# A nanobody against a RelE/ParE family toxin

The target, a type II toxin-antitoxin system RelE/ParE family toxin from Sphingobacteriaceae: MNHILRYSPDAETDLDEIDEYYTDISSSVVKNFFKEFFETIAFIEQDPKLFQVRYRGIRIAPMYRYPYGIHYIHNQNSITILRVLHTKRYFK

The starting nanobody: QVQLQESGGGLVQAGGSLRLSCTYSGQTDDIYALGWFRQAPGKERETVATIAWSYGRTQYADAVKGRFTISRDNAKDTVYLEMNSLKPEDTAVYYCASYNFLSYRSVTKNWGQGTQVTVSS

This is the structural model for those sequences.
């Protein structure tokens, strides 16, 4: 069963900032970041409860090669991506 | 822009084995996963197995766990589905797919044309 996947405005802003940051480094780095980002989204969609609740009902799916976490909530058949934050910015 | 071509389907007896192959070509820099899907007569297309592009984590449908294996050979630009202990219920058209991002906000799938697997008792 497919979950409805949504992005909050804050998550969209986070992704815009990440895109700009890595584009200044190189186009291959930004593409590799987003490859892993979407691999991680696919894991969340397949098993929304795989990652433990960390705070206020929010779960964090850590990325493997990049120091970022995907902050999300799961309600029934929906998944909402709330933030995509560097590990130093968690809980801010 | 990604092209996918399946091969290796055919007729096999129950308990037998098959290996499906899918070659991918064209622009691959926006692929984040590859997968095998199947569609049996009168049923919706369903995910069979996926493999992550970057680090190779695999996932399987419950119905095939322990019997099927997805793998990728970068040197040959090929993803495989090893199918063992085949059952008549595995009879379907099997599709290779790539999972592509179009932008950081948008994803899509690209499909091969499919290969028939028929498992007889």
């Amino acid at each position: 069963m497919n979950h409805i996947l949504r992005y909050s405005p804050d998550a969209e802003t986070d992704l815009d900032e990440i895109d700009e940051y890595y584009t200044d480094i190189s186009s291959s780095v930004v593409k590799n970041f987003f490859k892993e980002f979407f691999e991680t989204i696919a894991f969340i969609e397949q098993d929304p409860k795989l990652f433990q609740v960390r705070y206020r009902g929010i779960r964090i799916a850590p990325m493997y090669r990049y120091p970022y976490g995907i902050h999300y909530i799961h309600n029934q058949n929906s998944i909402t991506i709330l933030r995509v934050l560097h590990t130093k910015r968690y809980f801010k | 822009q990604v092209q996918l071509q399946e091969s290796g389907g055919g007729l096999v007896q129950a308990g037998g084995s098959l290996r499906l192959s899918c070659t991918y070509s064209g622009q691959t820099d926006d692929i984040y996963a590859l997968g095998w899907f199947r569609q049996a007569p009168g049923k919706e297309r369903e995910t069979v197995a996926t493999i992550a592009w970057s680090y190779g984590r695999t996932q399987y449908a419950d119905a095939v766990k322990g019997r099927f294996t997805i793998s990728r050979d970068n040197a040959k630009d090929t993803v495989y589905l090893e199918m063992n202990s085949l059952k008549p219920e595995d009879t379907a058209v099997y599709y290779c797919a790539s999972y592509n991002f179009l932008s950081y906000r948008s994803v899509t799938k690209n499909w091969g044309q499919g290969t028939q697997v028929t498992v007889s008792s």

The site is mostly helical. One stretch of the target supplies E12, L15 and D16, near Y7 on a strand. Another runs from K31 to Q46, mixing charged residues with the aromatic F34, F38 and F43, while Y64 and R65 lie in a loop.

All structures and binding outcomes here come from computer prediction, not measurement. Numbering is sequential along each chain, with no antibody scheme. Every replacement is in the nanobody, and each variant is compared with the template, the best design so far.

## CDR3 and CDR2 against the helices

Problem: What is the likely consequence of D30N+Y104W for target engagement?

Solution: Probably much stronger engagement, and this variant becomes the template. In CDR3, Y104 lies against target L15, D19 and F34 and hydrogen-bonds to D16. W104 gives up D19, keeps the rest and reaches Y7 and E12. In CDR1, position 30 only grazes target K35 either way. The broader indole ring is the likelier cause, though neither replacement is tested alone.

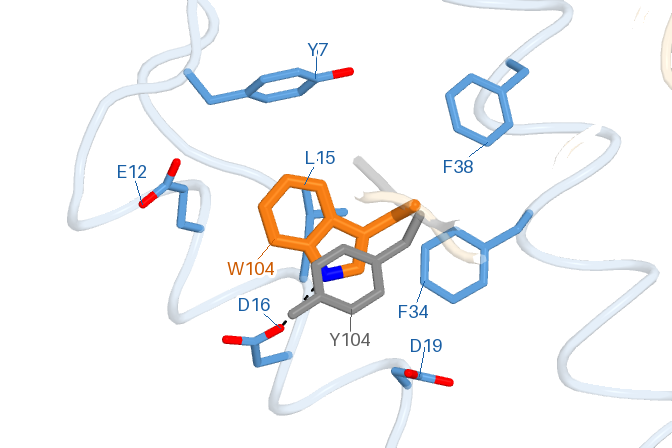
Y104W beside target Y7, E12, L15, D16 and F34, with the old side chain gray, the new one orange and target residues blue. In every panel, a dashed line is a polar contact in that particular model; the discussion ignores those that don't recur across predictions.

Problem: Is binding preserved, improved or reduced following S54W+S103G?

Solution: Reduced, the prediction says. In CDR2, W54 spreads across target N32, K35, E36, E39 and R65 but loses serine's side-chain hydrogen bond to E39. Position 103 hardly meets target F38 before or after. A bulky ring may suit this charged patch poorly, or glycine may loosen CDR3.

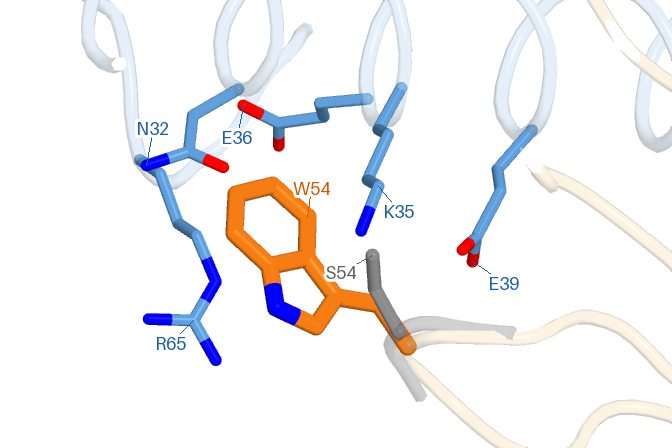
S54W with target N32, K35, E36, E39 and R65.

Problem: Is A52H an upgrade over the template?

Solution: Yes, a predicted upgrade, and it is carried forward. Both side chains rest on target E39, and the differences lie around them. Nanobody S54 trades its side-chain bond to E39 for one to the backbone of target E36, and nanobody R57 gains a backbone hydrogen bond to E39. The larger histidine may settle CDR2 into a better fit.

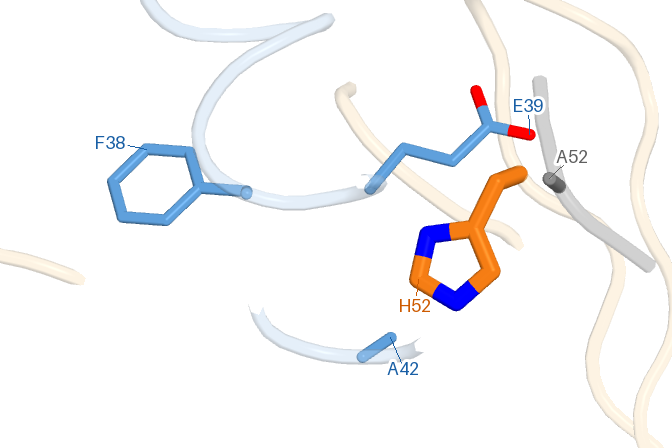
A52H with target F38, E39 and A42.

## CDR1 and CDR2 along the charged helix

Problem: Does D29S help, hurt or leave binding unchanged?

Solution: It hurts predicted binding. The salt bridge from D29 in CDR1 to target K31 becomes a hydrogen bond, while the backbone bond to target K35 remains. Nanobody N30 and I31 pick up hydrogen bonds, but in this template they apparently do not offset the lost charge pair.

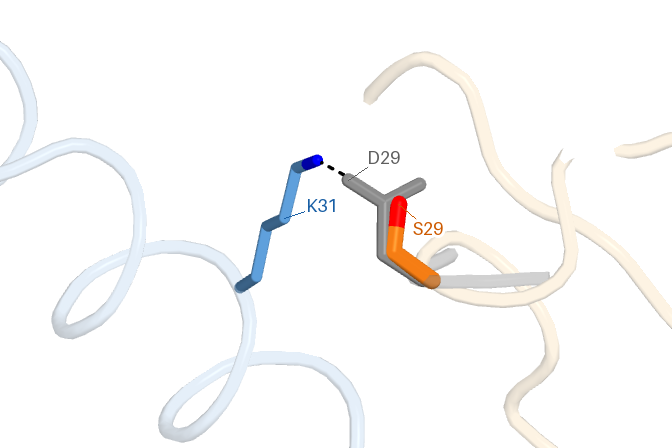
D29S with target K31.

Problem: How should Y55H+F101W affect engagement?

Solution: Expect much weaker engagement. In the template, Y55 hydrogen-bonds to target E36 and leans on E39 and Y64, while F101 in CDR3 nestles among target K31, F34, K35 and F38. The variant cannot be placed reliably on the target, so its contacts are unknown. Histidine may reach too little or tryptophan may crowd its niche.

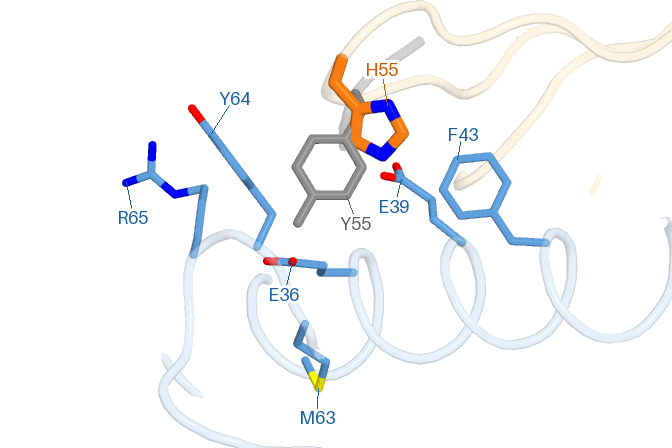
Y55H with target E36, E39, F43, Y64 and R65.

Problem: Following T58Y, is binding preserved, improved or reduced?

Solution: Preserved in the prediction, so the template stays. T58 in CDR2 has no lasting target contact, and tyrosine only brushes target Q46. The added ring seems to find little to hold.

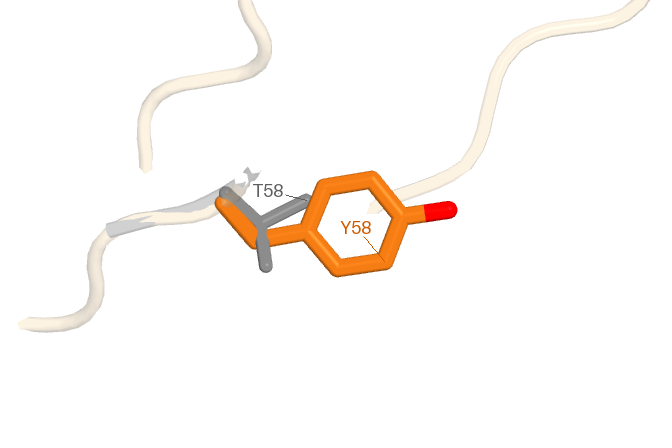
T58Y, with no target residue close enough to draw.

Problem: Would Y55I+G56P be an upgrade?

Solution: No, it is a predicted downgrade. I55 keeps its hold on target E39 but loses E36 and Y64, and P56 gives up glycine's faint touch on E39. Nanobody S54 and R57 also lose the bonds that arrived with H52. Proline restricts the backbone and has no amide hydrogen, so it may disturb the loop, though isoleucine could share the blame.

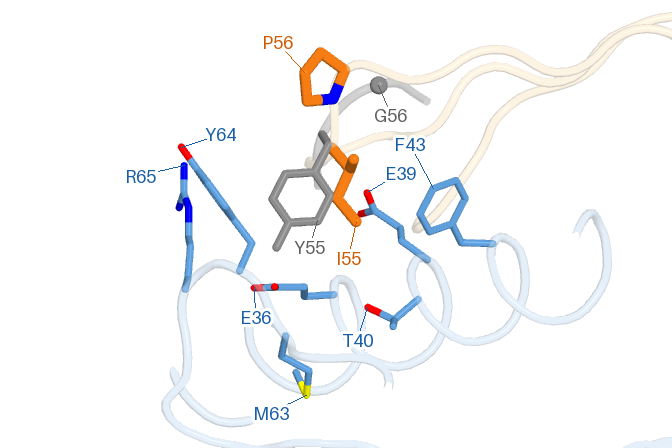
Y55I+G56P with target E36, E39, F43, Y64 and R65.

## The CDR3 patch

Problem: How does W104Q rate: helpful, harmful or neutral?

Solution: Very harmful to predicted binding. W104 covers target Y7, E12, L15, D16 and F34, whereas the glutamine variant has no dependable modelled position. Glutamine can still donate a hydrogen bond but lacks a broad, flat surface, which suggests that the ring is what this patch needs.

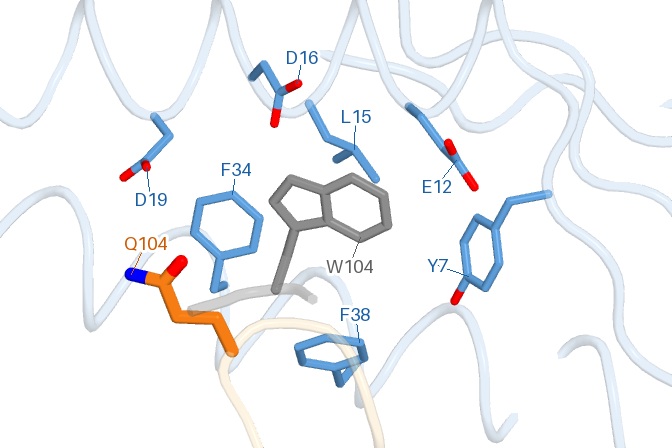
W104Q with target Y7, E12, L15, D16 and F34.

## Around target K35 and E39

Problem: What does D29S+H52A do to engagement?

Solution: It probably weakens it. S29 loses the salt bridge to target K31. A52 still touches target E39, but nanobody S54 lets go of target E36 and R57 loses its backbone bond to E39. This undoes the arrangement seen with histidine, and both replacements may contribute.

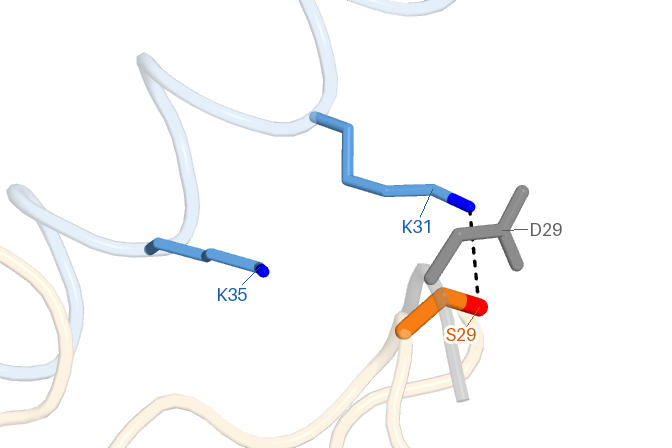
D29S with target K31 and K35.

Problem: Does H52N+R57V preserve, improve or reduce binding?

Solution: It is expected to reduce it. N52 stays against target E39, while V57 keeps target F43 but loses both packing and a backbone bond at E39. Nanobody S54 and Y55 lose their hydrogen bonds to target E36. The shorter side chains may support CDR2 less well, and valine removes a positive charge near an acidic surface.

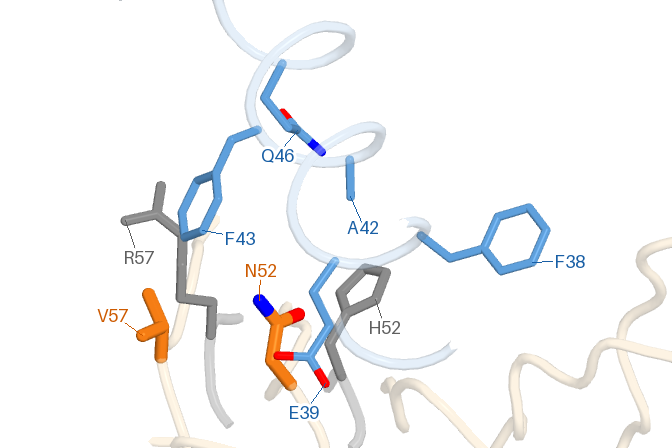
H52N+R57V with target F38, E39, A42 and F43.

Problem: Does Y32W count as an upgrade?

Solution: No, it is predicted to be a sideways move and is not kept. In CDR1, Y32 lies on target K35 and F38, and tryptophan extends to E39 and A42. Meanwhile nanobody S54 loses target E36 and Y55 loses a backbone bond to E39, so gains and losses may cancel.

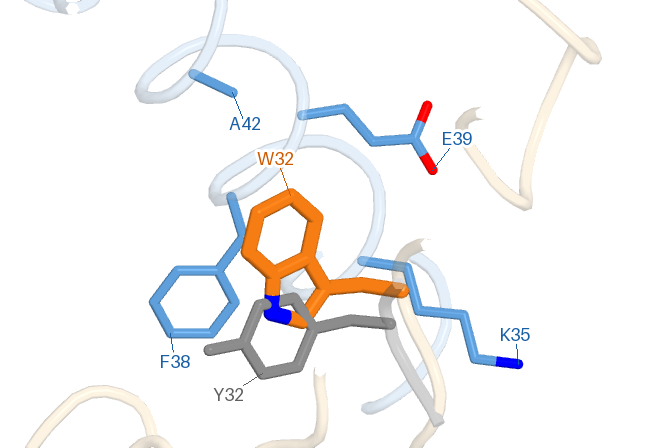
Y32W with target K35, F38, E39 and A42.

## The target's phenylalanines

Problem: Is T58M+V107N a help, a hindrance or neutral?

Solution: A large hindrance to predicted binding. Position 58 stays clear of the target, and position 107 in CDR3 touches target F38 as either residue, so the contacts alone do not explain the drop. A polar amide plausibly partners that ring less well than valine does, but V107N is not isolated.

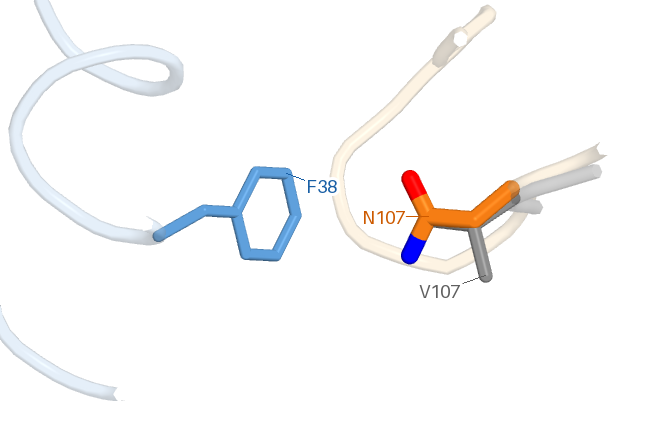
V107N with target F38.

Problem: What consequence for engagement follows from W53V+Q59F?

Solution: Probably stronger engagement, making this the new template. In CDR2, Q59 hydrogen-bonds to the backbone of target A42 and touches Q46. F59 trades that bond for packing across A42, F43 and Q46, a surface that should suit a nonpolar ring. V53 keeps tryptophan's contact with target K35, and nanobody S54 gains a hydrogen bond to target R65. The credit belongs to the pair.

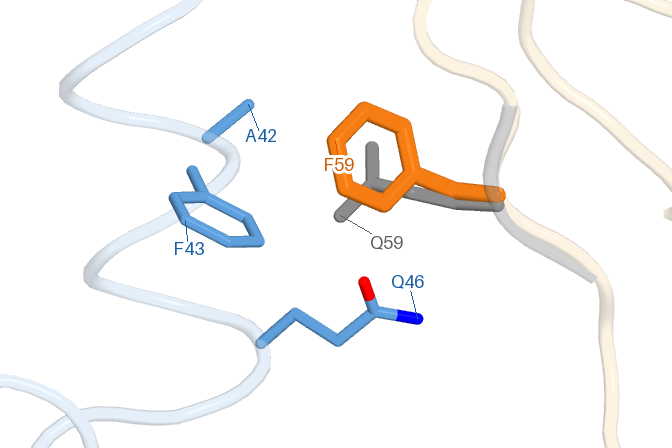
Q59F with target A42, F43 and Q46.

## Loop tips and the rim of the site

Problem: With S54D+S103I, is binding preserved, improved or reduced?

Solution: The prediction is reduced binding. S54 hydrogen-bonds to target R65 and, through the backbone, to E39. D54 forms a salt bridge with R65 but puts negative charge beside target E36 and E39, and repulsion may outweigh the gain. I103 merely shifts a glancing contact from target F38 to D19, though its effect cannot be separated.

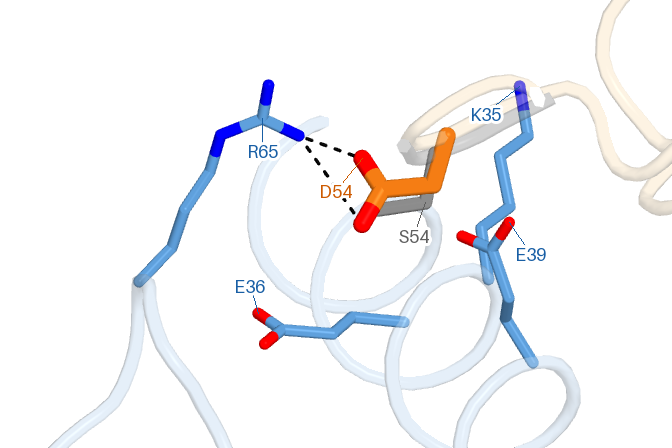
S54D with target K35, E36, E39 and R65.

Problem: Is I31L an upgrade on the template?

Solution: No, a sideways move in the prediction, and the template stays. Both of these similar nonpolar side chains only skim target K35 from CDR1, so the interface hardly changes.

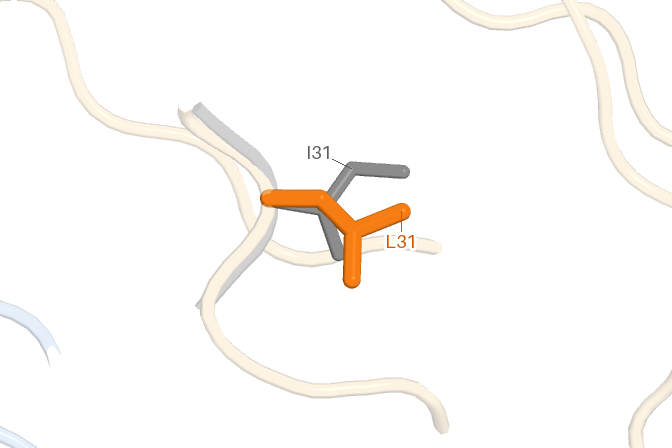
I31L, with no target residue close enough to draw.

Problem: On the present template, does D29S help, hurt or make no difference?

Solution: It is predicted to be neutral and is not adopted. The salt bridge to target K31 again becomes a hydrogen bond, with the backbone bond to K35 intact. The same replacement hurt before W53V+Q59F, so the revised CDR2 may make the charge pair less necessary.

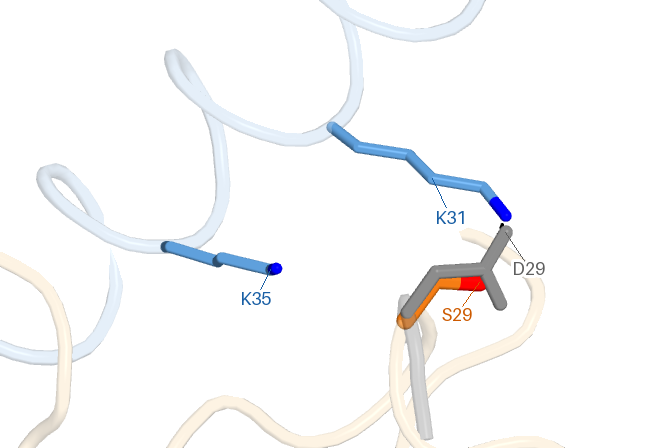
D29S with target K31 and K35.

Problem: What effect on engagement can be expected from N100T?

Solution: Probably none, so the template is unchanged. Neither asparagine nor threonine at this CDR3 position makes steady contact with the target, although neighboring F101 does.

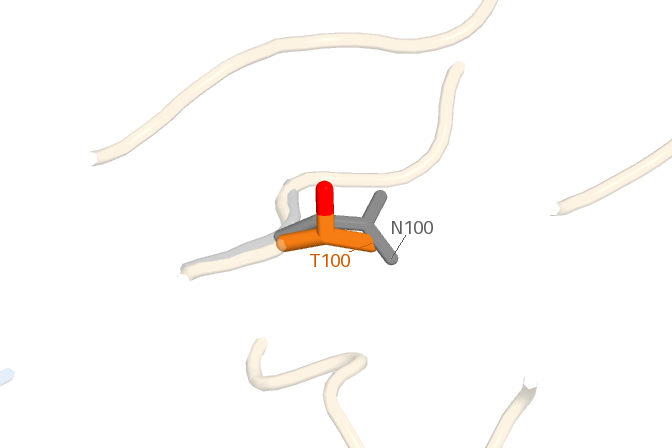
N100T, with no target residue close enough to draw.

Problem: Is binding preserved, improved or reduced after D29V+Y55K?

Solution: Preserved, as modelled, and the template stands. V29 loses the salt bridge to target K31 but keeps the backbone bond to K35. K55 gives up tyrosine's contacts with target E36 and R65, yet still lies along E39 and Y64 and keeps the backbone bond to E39. Lysine's length and positive charge may compensate on this acidic surface.

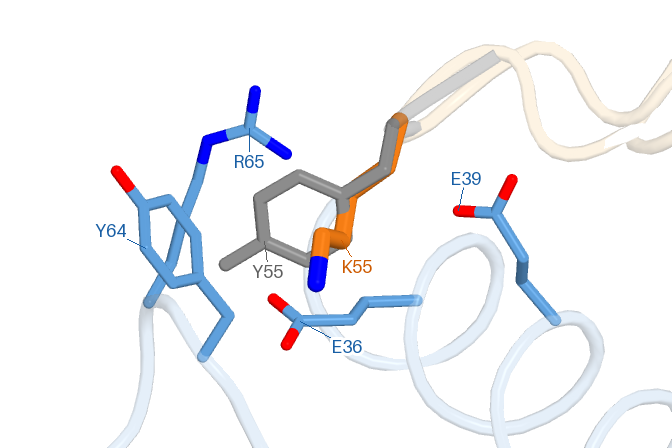
Y55K with target E36, E39, Y64 and R65.

## What the target wants

The best design carries D30N+A52H+W53V+Q59F+Y104W. It has a confidently modelled interface and is predicted to bind far better than the start.

Its sequence: QVQLQESGGGLVQAGGSLRLSCTYSGQTDNIYALGWFRQAPGKERETVATIHVSYGRTFYADAVKGRFTISRDNAKDTVYLEMNSLKPEDTAVYYCASYNFLSWRSVTKNWGQGTQVTVSS

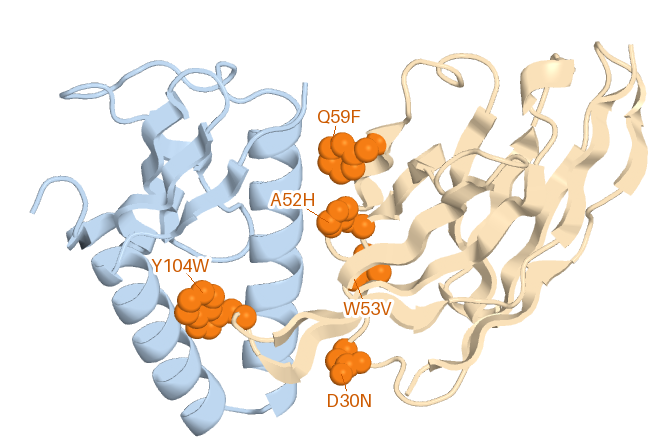
The final complex, with the target pale blue, the nanobody pale orange and side chains that differ from the start as orange spheres.

In CDR3, the predictions favor a large aromatic side chain at 104, covering target Y7, L15 and F34 while hydrogen-bonding to D16. Nanobody R105 pairs with that same aspartate. F101 and V107 provide nonpolar contact with target F38 and are best kept, although each is changed only alongside another replacement.

In CDR2, they favor histidine at 52, a small uncharged polar residue at 54, and G56 and R57 within a run of backbone hydrogen bonds to target E39. Position 55 accepts a long side chain, tyrosine or apparently lysine, that reaches target Y64. F59 against target A42 and F43 is favored together with V53.

In CDR1, position 32 accepts tyrosine or tryptophan, and the salt bridge from D29 to target K31 matters in one template but not another. The single replacements at 31, 58 and 100 change little.

The predictions argue most clearly against losing the ring at 104. With less certainty, because they come in pairs, they also disfavor bulk or negative charge at 54, proline at 56, tryptophan at 101 and a polar side chain at 107.